The target is an XRE family transcriptional regulator from Methylobacterium nodulans.

Target sequence: MQSIVMTTAVAPRSLGERIQRRRRRLGFLQSELARAIGCGPGAISRFERGRRVPREVLPRLAAALQVDVRDLLADAAAIEPSREECELLQAYRALPDSGQAEIRSLMAALAAGRVAR

Starting minibinder: SPLARAIRLLLDLLIDDFKDLLDDNDDNPEYPKARAELLRLKRRVSKSKDVDDLRGYVKEFQKIKRAIWEWDQADDDDDDRRRRRRRR

Modelled complex:
Amino acid sequence: MQSIVMTTAVAPRSLGERIQRRRRRLGFLQSELARAIGCGPGAISRFERGRRVPREVLPRLAAALQVDVRDLLADAAAIEPSREECELLQAYRALPDSGQAEIRSLMAALAAGRVAR
Amino acid sequence: SPLARAIRLLLDLLIDDFKDLLDDNDDNPEYPKARAELLRLKRRVSKSKDVDDLRGYVKEFQKIKRAIWEWDQADDDDDDRRRRRRRR
């Protein structure tokens, strides 16, 4: 895949800032977004200030903001793998099919507990 | 082995990523403890060449993440409960 999409110019520095920018773009008040995703009235304010977003909330939040979860976690226009990510990909590609399957399984298990902060 | 190397790289990447998220929220007293546990785990990961040990370290990482997630959930529930009682 092309690496030219990712830049260091991805505007949001945190998930909370990305949430705020998307919410404002859609014209939502914090309270309106909280109601839309079934959270208490202060939840969006806490998320925007950096409180971790629970993984069960992220899909509802992304849906309400009209984006995929991946787009919310990273600006879709600017994803480029880090050096460490490239090294992992190279190590992954060097594995036989059984090893690749194991790495994919570990990634899925860890991603389930890693969804968005 | 090549599999061990891949697991080490995966763990190293994800431990650093999770540690960075903990650095963004300093009001939780469990976060400094979790960061210290993650650093110790990362050192063991970097020294390991045994796939079975590395699989165990994946489980240790999951336990640390689960403990922080459970703490955060309890804090949110307490806030919600206090708001409801105040309004009643």

All structures and outcomes here came from computer prediction, not from an assay.

The first variant changed the binder's lysine 65 to alanine. This helix 3 lysine had hydrogen bonded to the backbone of target Leu110 and rested against Gly113. With the substitution, predicted binding appeared diminished. Ala65 made no lasting contact, and binder Val58 lost Leu110 as the binder moved. A methyl group cannot donate that hydrogen bond, which probably explains the loss. The starting design remained the template.

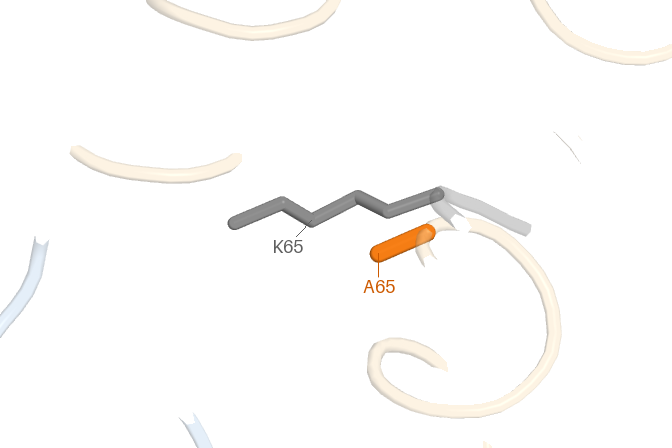
Lysine 65 to alanine, with the old side chain in gray and the new in orange; target residues, blue in these close-ups, are too distant to appear here. These views use one predicted model apiece and draw its polar contacts as dashes; the text goes by what most predictions agree on, which may be fewer bonds.

Next came leucine 14 to phenylalanine in helix 1 and isoleucine 68 to leucine in helix 3. Leu14 had touched target Leu110, while Ile68 had no regular partner. The prediction placed this pair above the template, and both were carried forward. Phe14 reached target Ala111 as well as Leu110, binder Leu10 also gained Leu110, and Leu68 stayed free. The larger ring plausibly covered more of this nonpolar patch, though the two substitutions were not separated.

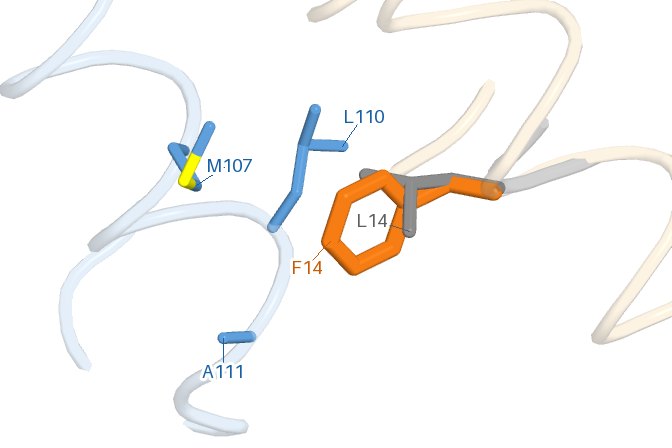
Leucine 14 to phenylalanine, with target Met107, Leu110 and Ala111.

Leucine 10 to glutamine was combined with valine 58 to isoleucine and aspartate 72 to leucine. Leu10 had sat among target Leu88, Leu106, Met107 and Leu110, Val58 had touched Leu110, and Asp72 had been unengaged. The computed verdict was a probable severe impairment. No reliable bound arrangement emerged, so there were no new contacts to read. Burying a polar amide among four greasy side chains is the likeliest problem, but the other substitutions may have contributed.

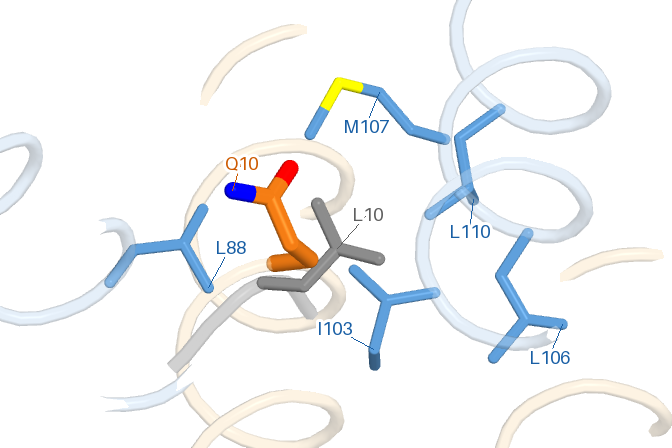
Leucine 10 to glutamine, overlaid on the template's complex, with target Leu88, Ile103, Leu106, Met107 and Leu110.

Another variant took lysine 49 to aspartate in a loop, and aspartates 72 and 75 to glutamate in helix 3. None had held the target consistently. The predicted outcome was no real change in affinity. The new residues found no stable partners either, which would explain the indifference, and the template was kept.

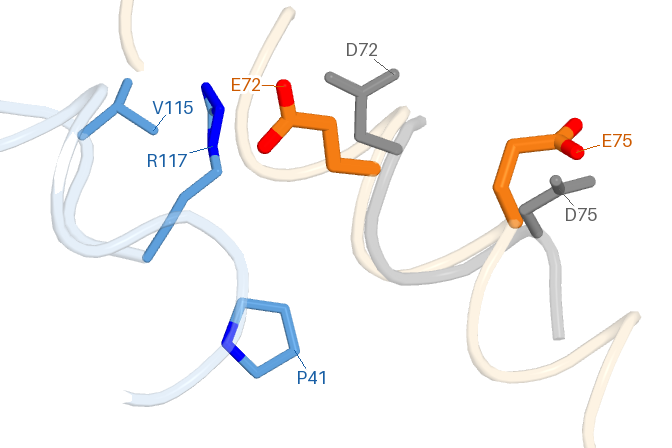
Aspartates 72 and 75 to glutamate, with target Pro41, Val115 and Arg117.

Alanine 6, leucine 10 and phenylalanine 14 were then all changed to tryptophan. Along helix 1, Ala6 had touched target Ile103, Leu10 its four hydrophobic partners, and Phe14 Leu110 and Ala111. This variant was predicted to bind far less avidly than the template. It gave no trustworthy complex. Three indoles on one helical face were probably too bulky for the surface, however suitable their nonpolar character.

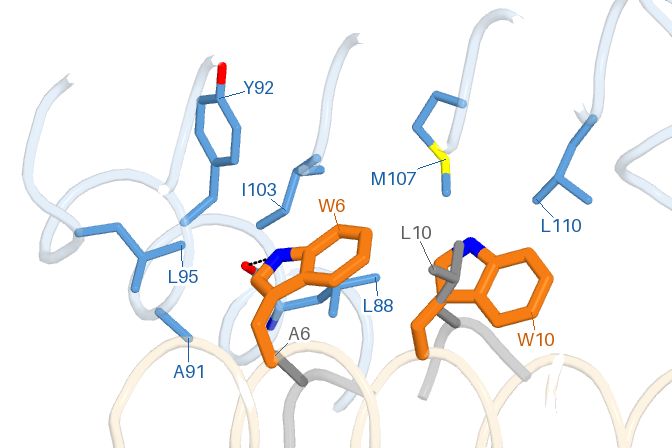
Alanine 6 and leucine 10 to tryptophan, with target residues including Leu88, Ile103 and Met107.

In helix 3, phenylalanine 61 to tyrosine came with arginine 66 to glutamine and aspartate 75 to glutamate. Only Phe61 had a steady partner, target Leu110. The variant showed improved predicted binding and became the template. Tyr61 kept Leu110 and added a hydrogen bond to target Glu56, while binder Gln62 picked up Ala109 as the binder resettled. Gln66 and Glu75 stayed out of contact. The hydroxyl is an attractive explanation, since it adds a polar bond without giving up the ring, but it was never tested alone.

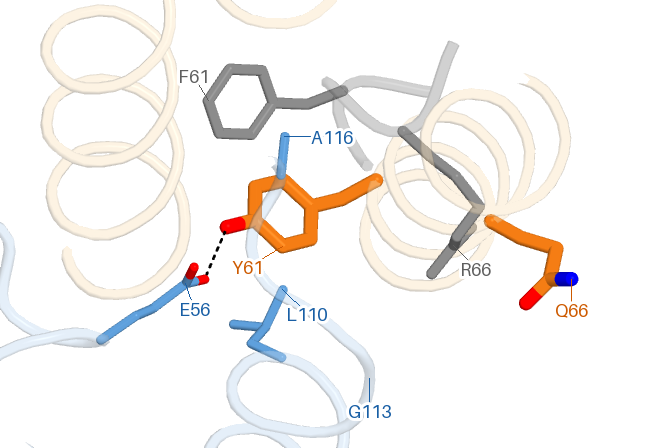
Phenylalanine 61 to tyrosine and arginine 66 to glutamine, with target Glu56, Leu110, Gly113 and Ala116.

Phenylalanine 14 to leucine, aspartate 17 to alanine and aspartate 24 to proline followed, all in helix 1. In the new template, Phe14 covered target Met107, Leu110 and Ala111. Asp17 formed salt bridges with target Arg52 and Arg55, lay against Pro54 and bonded to the Arg55 backbone, while Asp24 paired with Arg51. With these substitutions, modelled binding appeared greatly diminished. Leu14 only grazed Leu110, Ala17 and Pro24 held nothing, and binder Leu10 lost target Leu106 and Leu110. Thinner hydrophobic packing, lost salt bridges and a helix-disrupting proline were all possible causes.

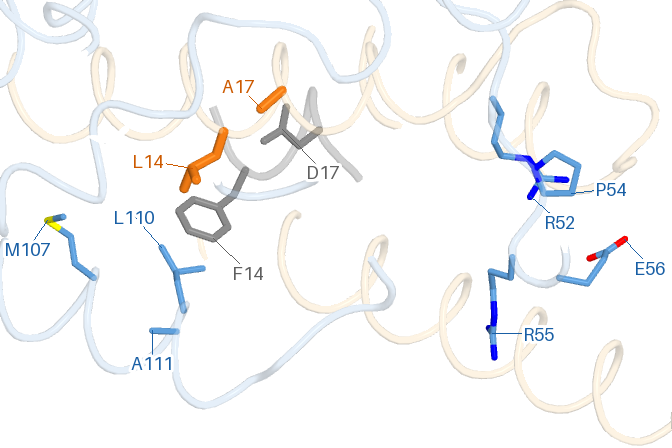
Phenylalanine 14 to leucine and aspartate 17 to alanine, with target residues including Arg52, Arg55 and Leu110.

Aspartate 17 to serine, on its own, altered the residue that had bridged target Arg52 and Arg55. The prediction put it level with the template, which was retained. Ser17 made no consistent contact, but the binder shifted so that its Phe18, Asn25 and Asp72 met target Val115, Arg117 and Ala116, respectively. Either these contacts compensated, or the salt bridges were worth less than they looked.

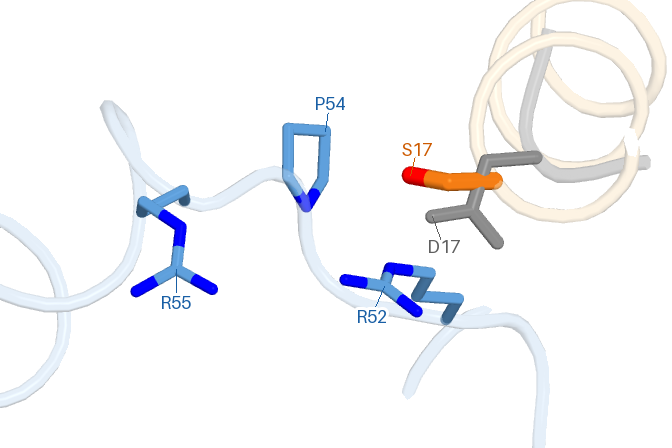
Aspartate 17 to serine, with target Arg52, Pro54 and Arg55.

The next variant carried leucine 10 to aspartate, aspartate 24 to asparagine and aspartate 72 to glutamate. Leu10 had occupied the hydrophobic cluster, Asp24 had paired with target Arg51, and Asp72 had been free. A large impairment was the computed result. Asp10 still met target Leu88 and Met107 but lost Leu106 and Leu110, and neither Asn24 nor Glu72 engaged. Stripping water from a carboxylate in nonpolar surroundings is costly, so position 10 was the main suspect.

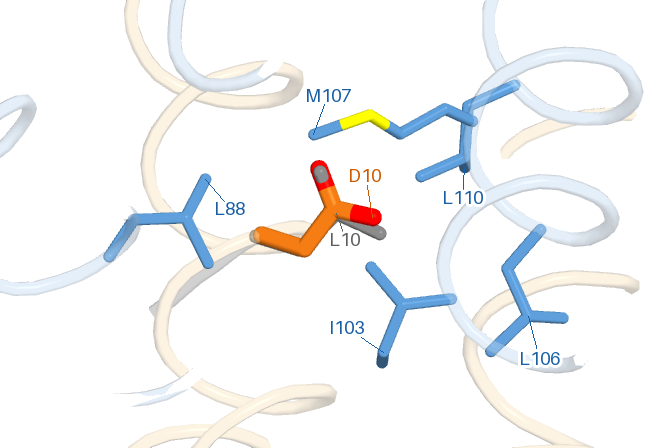
Leucine 10 to aspartate, with target Leu88, Ile103, Leu106, Met107 and Leu110.

Leucine 9 to glutamate in helix 1 was paired with lysine 65 to isoleucine. Leu9 had leaned on target Glu87 and Leu88. Lys65 by now bridged to target Glu56 and bonded to the backbone of Leu110 and Ala112. The predicted outcome was a large loss of affinity. Glu9 kept Leu88 but put its negative charge beside Glu87, and Ile65 merely brushed Gly113. Charge repulsion and the missing amine could both have hurt.

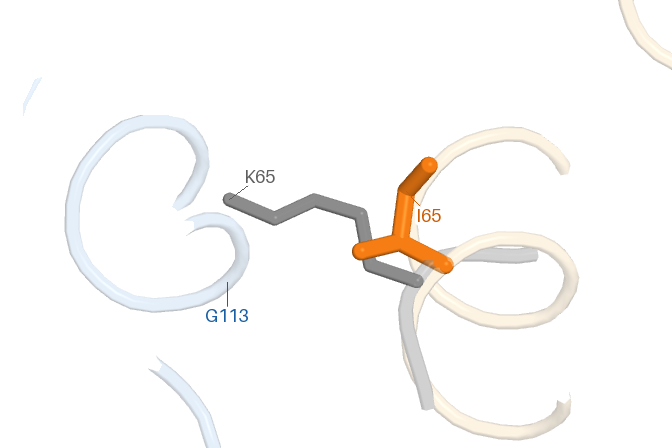
Lysine 65 to isoleucine, with target Gly113.

Aspartate 17 to alanine returned, now with aspartate 24 to phenylalanine and, in helix 2, tyrosine 31 to methionine. The aspartates had paired with target Arg51, Arg52 and Arg55, and Tyr31 had no regular partner. This variant was expected to bind about as well as the template and was not adopted. Ala17 and Phe24 held nothing, and Met31 just skimmed target Ala116. Both acids therefore seemed dispensable, which pointed to Leu14 or Pro24 as the trouble in the earlier Ala17 variant.

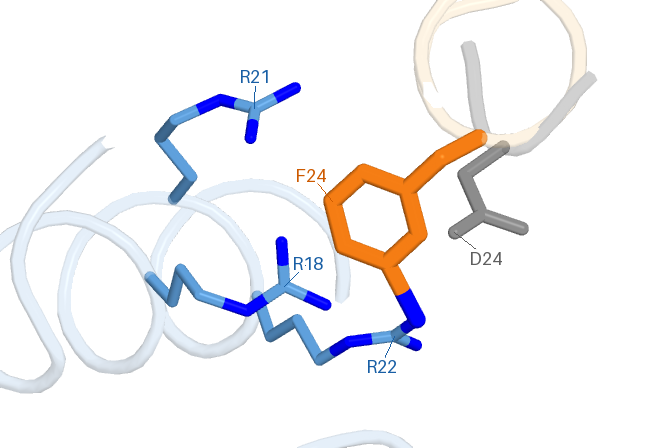
Aspartate 24 to phenylalanine, with target Arg18, Arg21 and Arg22.

Aspartate 20 to asparagine in helix 1 accompanied lysine 65 to arginine. Asp20 had bridged to target Arg52, and Lys65 had held Glu56 and the backbone of Leu110 and Ala112. The variant showed reduced predicted binding. Asn20 lost the salt bridge, Arg65 hardly reached Leu110, and binder Phe14 slipped off target Met107. Positive charge alone seemed insufficient at position 65, perhaps because the broad guanidinium fits differently from lysine's compact amine, although Asn20 may share the blame.

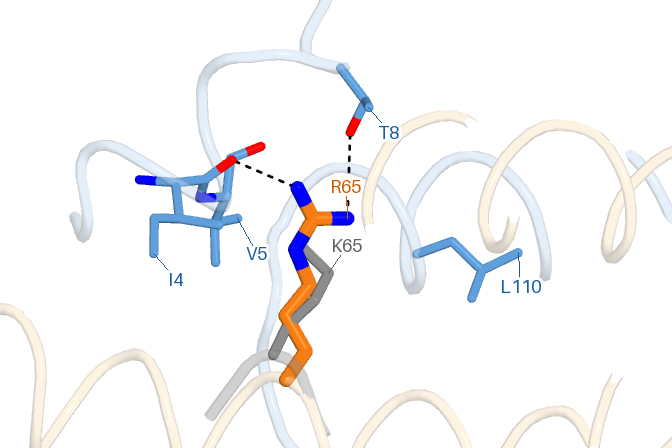
Lysine 65 to arginine, with target Ile4, Val5, Thr8 and Leu110.

Leucine 21 to valine shortened a helix 1 side chain that had rested on target Pro54. Computed binding appeared unaffected, and the template stood. Val21 still reached Pro54, although binder Leu13 lost target Leu88. A smaller hydrophobic residue was apparently enough here.

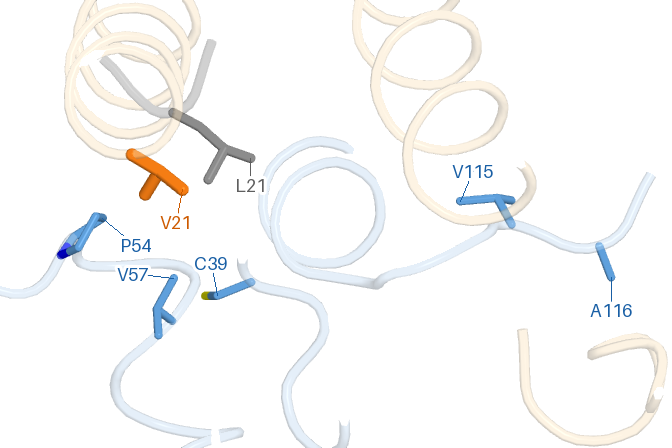
Leucine 21 to valine, with target Cys39, Pro54, Val57, Val115 and Ala116.

Leucine 10 to methionine was tried with phenylalanine 14 to leucine and leucine 68 to isoleucine. Leu10 and Phe14 had shared target Met107 and Leu110, while Leu68 had been unengaged. The prediction placed this variant far below the template. Met10 kept its other partners but lost Leu110, Leu14 scarcely reached it, and Ile68 stayed free. Binder Lys65 also lost its bond to the Leu110 backbone. Even these conservative swaps seemed to loosen the grip around that one target leucine.

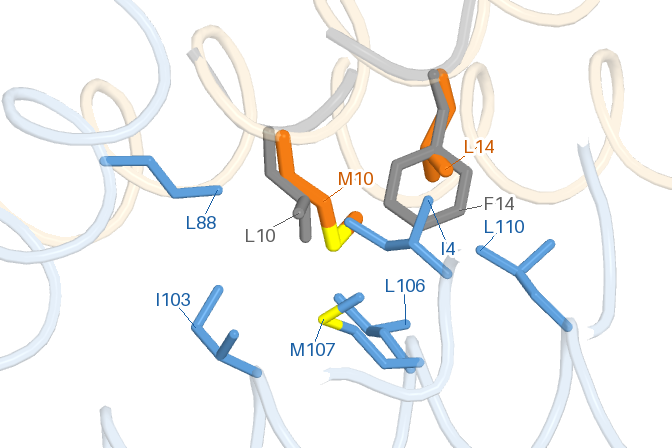
Leucine 10 to methionine and phenylalanine 14 to leucine, with target residues including Leu88, Met107 and Leu110.

Phenylalanine 14 to leucine was also combined with aspartate 16 to glutamine. Phe14 had spanned target Met107, Leu110 and Ala111, whereas Asp16 had no lasting contact. The modelled effect was a severe impairment. Leu14 retained only Leu110, binder Leu10 lost that residue, and Gln16 touched nothing consistently. With the accompanying substitution outside the interface, this was the clearest sign that the ring at position 14 mattered.

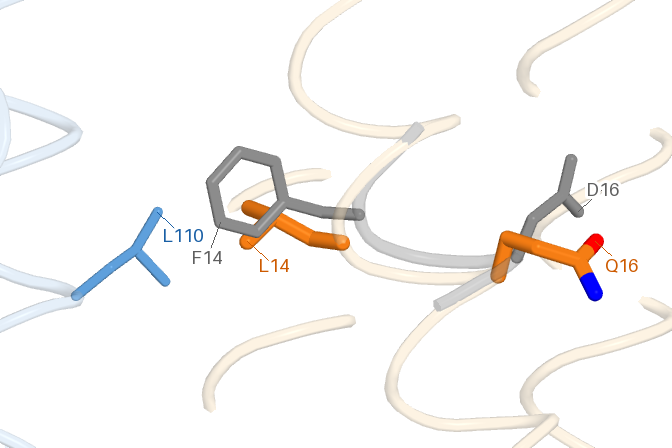
Phenylalanine 14 to leucine and aspartate 16 to glutamine, with target Leu110.

Leucine 13 to aspartate altered a helix 1 residue that had lain against target Glu84, Glu85 and Leu88. The predicted outcome was a gain of affinity, and the substitution was kept. Asp13 formed salt bridges with target Arg52 and Arg55. Binder Ala6 also gained target Ala91, Phe14 gained Arg55, and Phe18 gained Val115. Unlike position 10, this site had two arginines within reach, so a carboxylate probably found better partners than the leucine had.

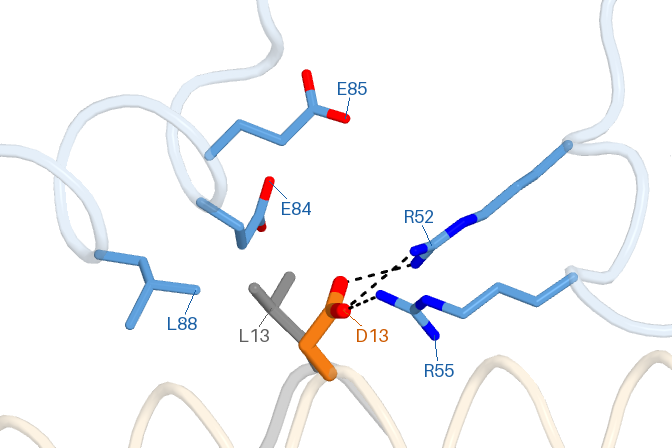
Leucine 13 to aspartate, with target Arg52, Arg55, Glu84, Glu85 and Leu88.

That variant was the best overall, with a confidently modelled interface and far better predicted binding than the start. It carried the substituted residues Asp13, Phe14, Tyr61, Gln66, Leu68 and Glu75.

Final sequence: SPLARAIRLLLDDFIDDFKDLLDDNDDNPEYPKARAELLRLKRRVSKSKDVDDLRGYVKEYQKIKQALWEWDQAEDDDDDRRRRRRRR

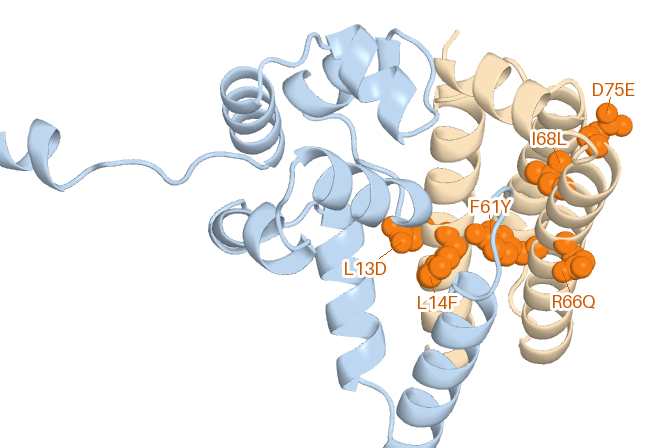
The final complex, with the target in pale blue, the binder in pale orange and the substituted side chains as orange spheres.

For this target, the predictions favored close hydrophobic packing on Leu88, Ile103, Leu106, Met107 and especially Leu110. On the binder, that meant leucine at 10 and phenylalanine at 14, supported by Leu3, Ala6, Ile7, Leu9, Val58 and a ring at 61. Tyrosine served there, although its bond to target Glu56 was absent from the final model. The predictions also favored lysine at 65, bonding to the backbone of target Leu110 and Ala112, and aspartate at 13, facing target Arg52 and Arg55. The binder's acids at 17 and 24 looked replaceable when tested, and position 21 accepted valine.

They disfavored variants with polar or charged residues at 10, leucine back at 14, several tryptophans along helix 1, an acid at 9 beside target Glu87, or any tested replacement for Lys65. Most of those warnings came from combined substitutions, so the blame on any single residue remains an inference.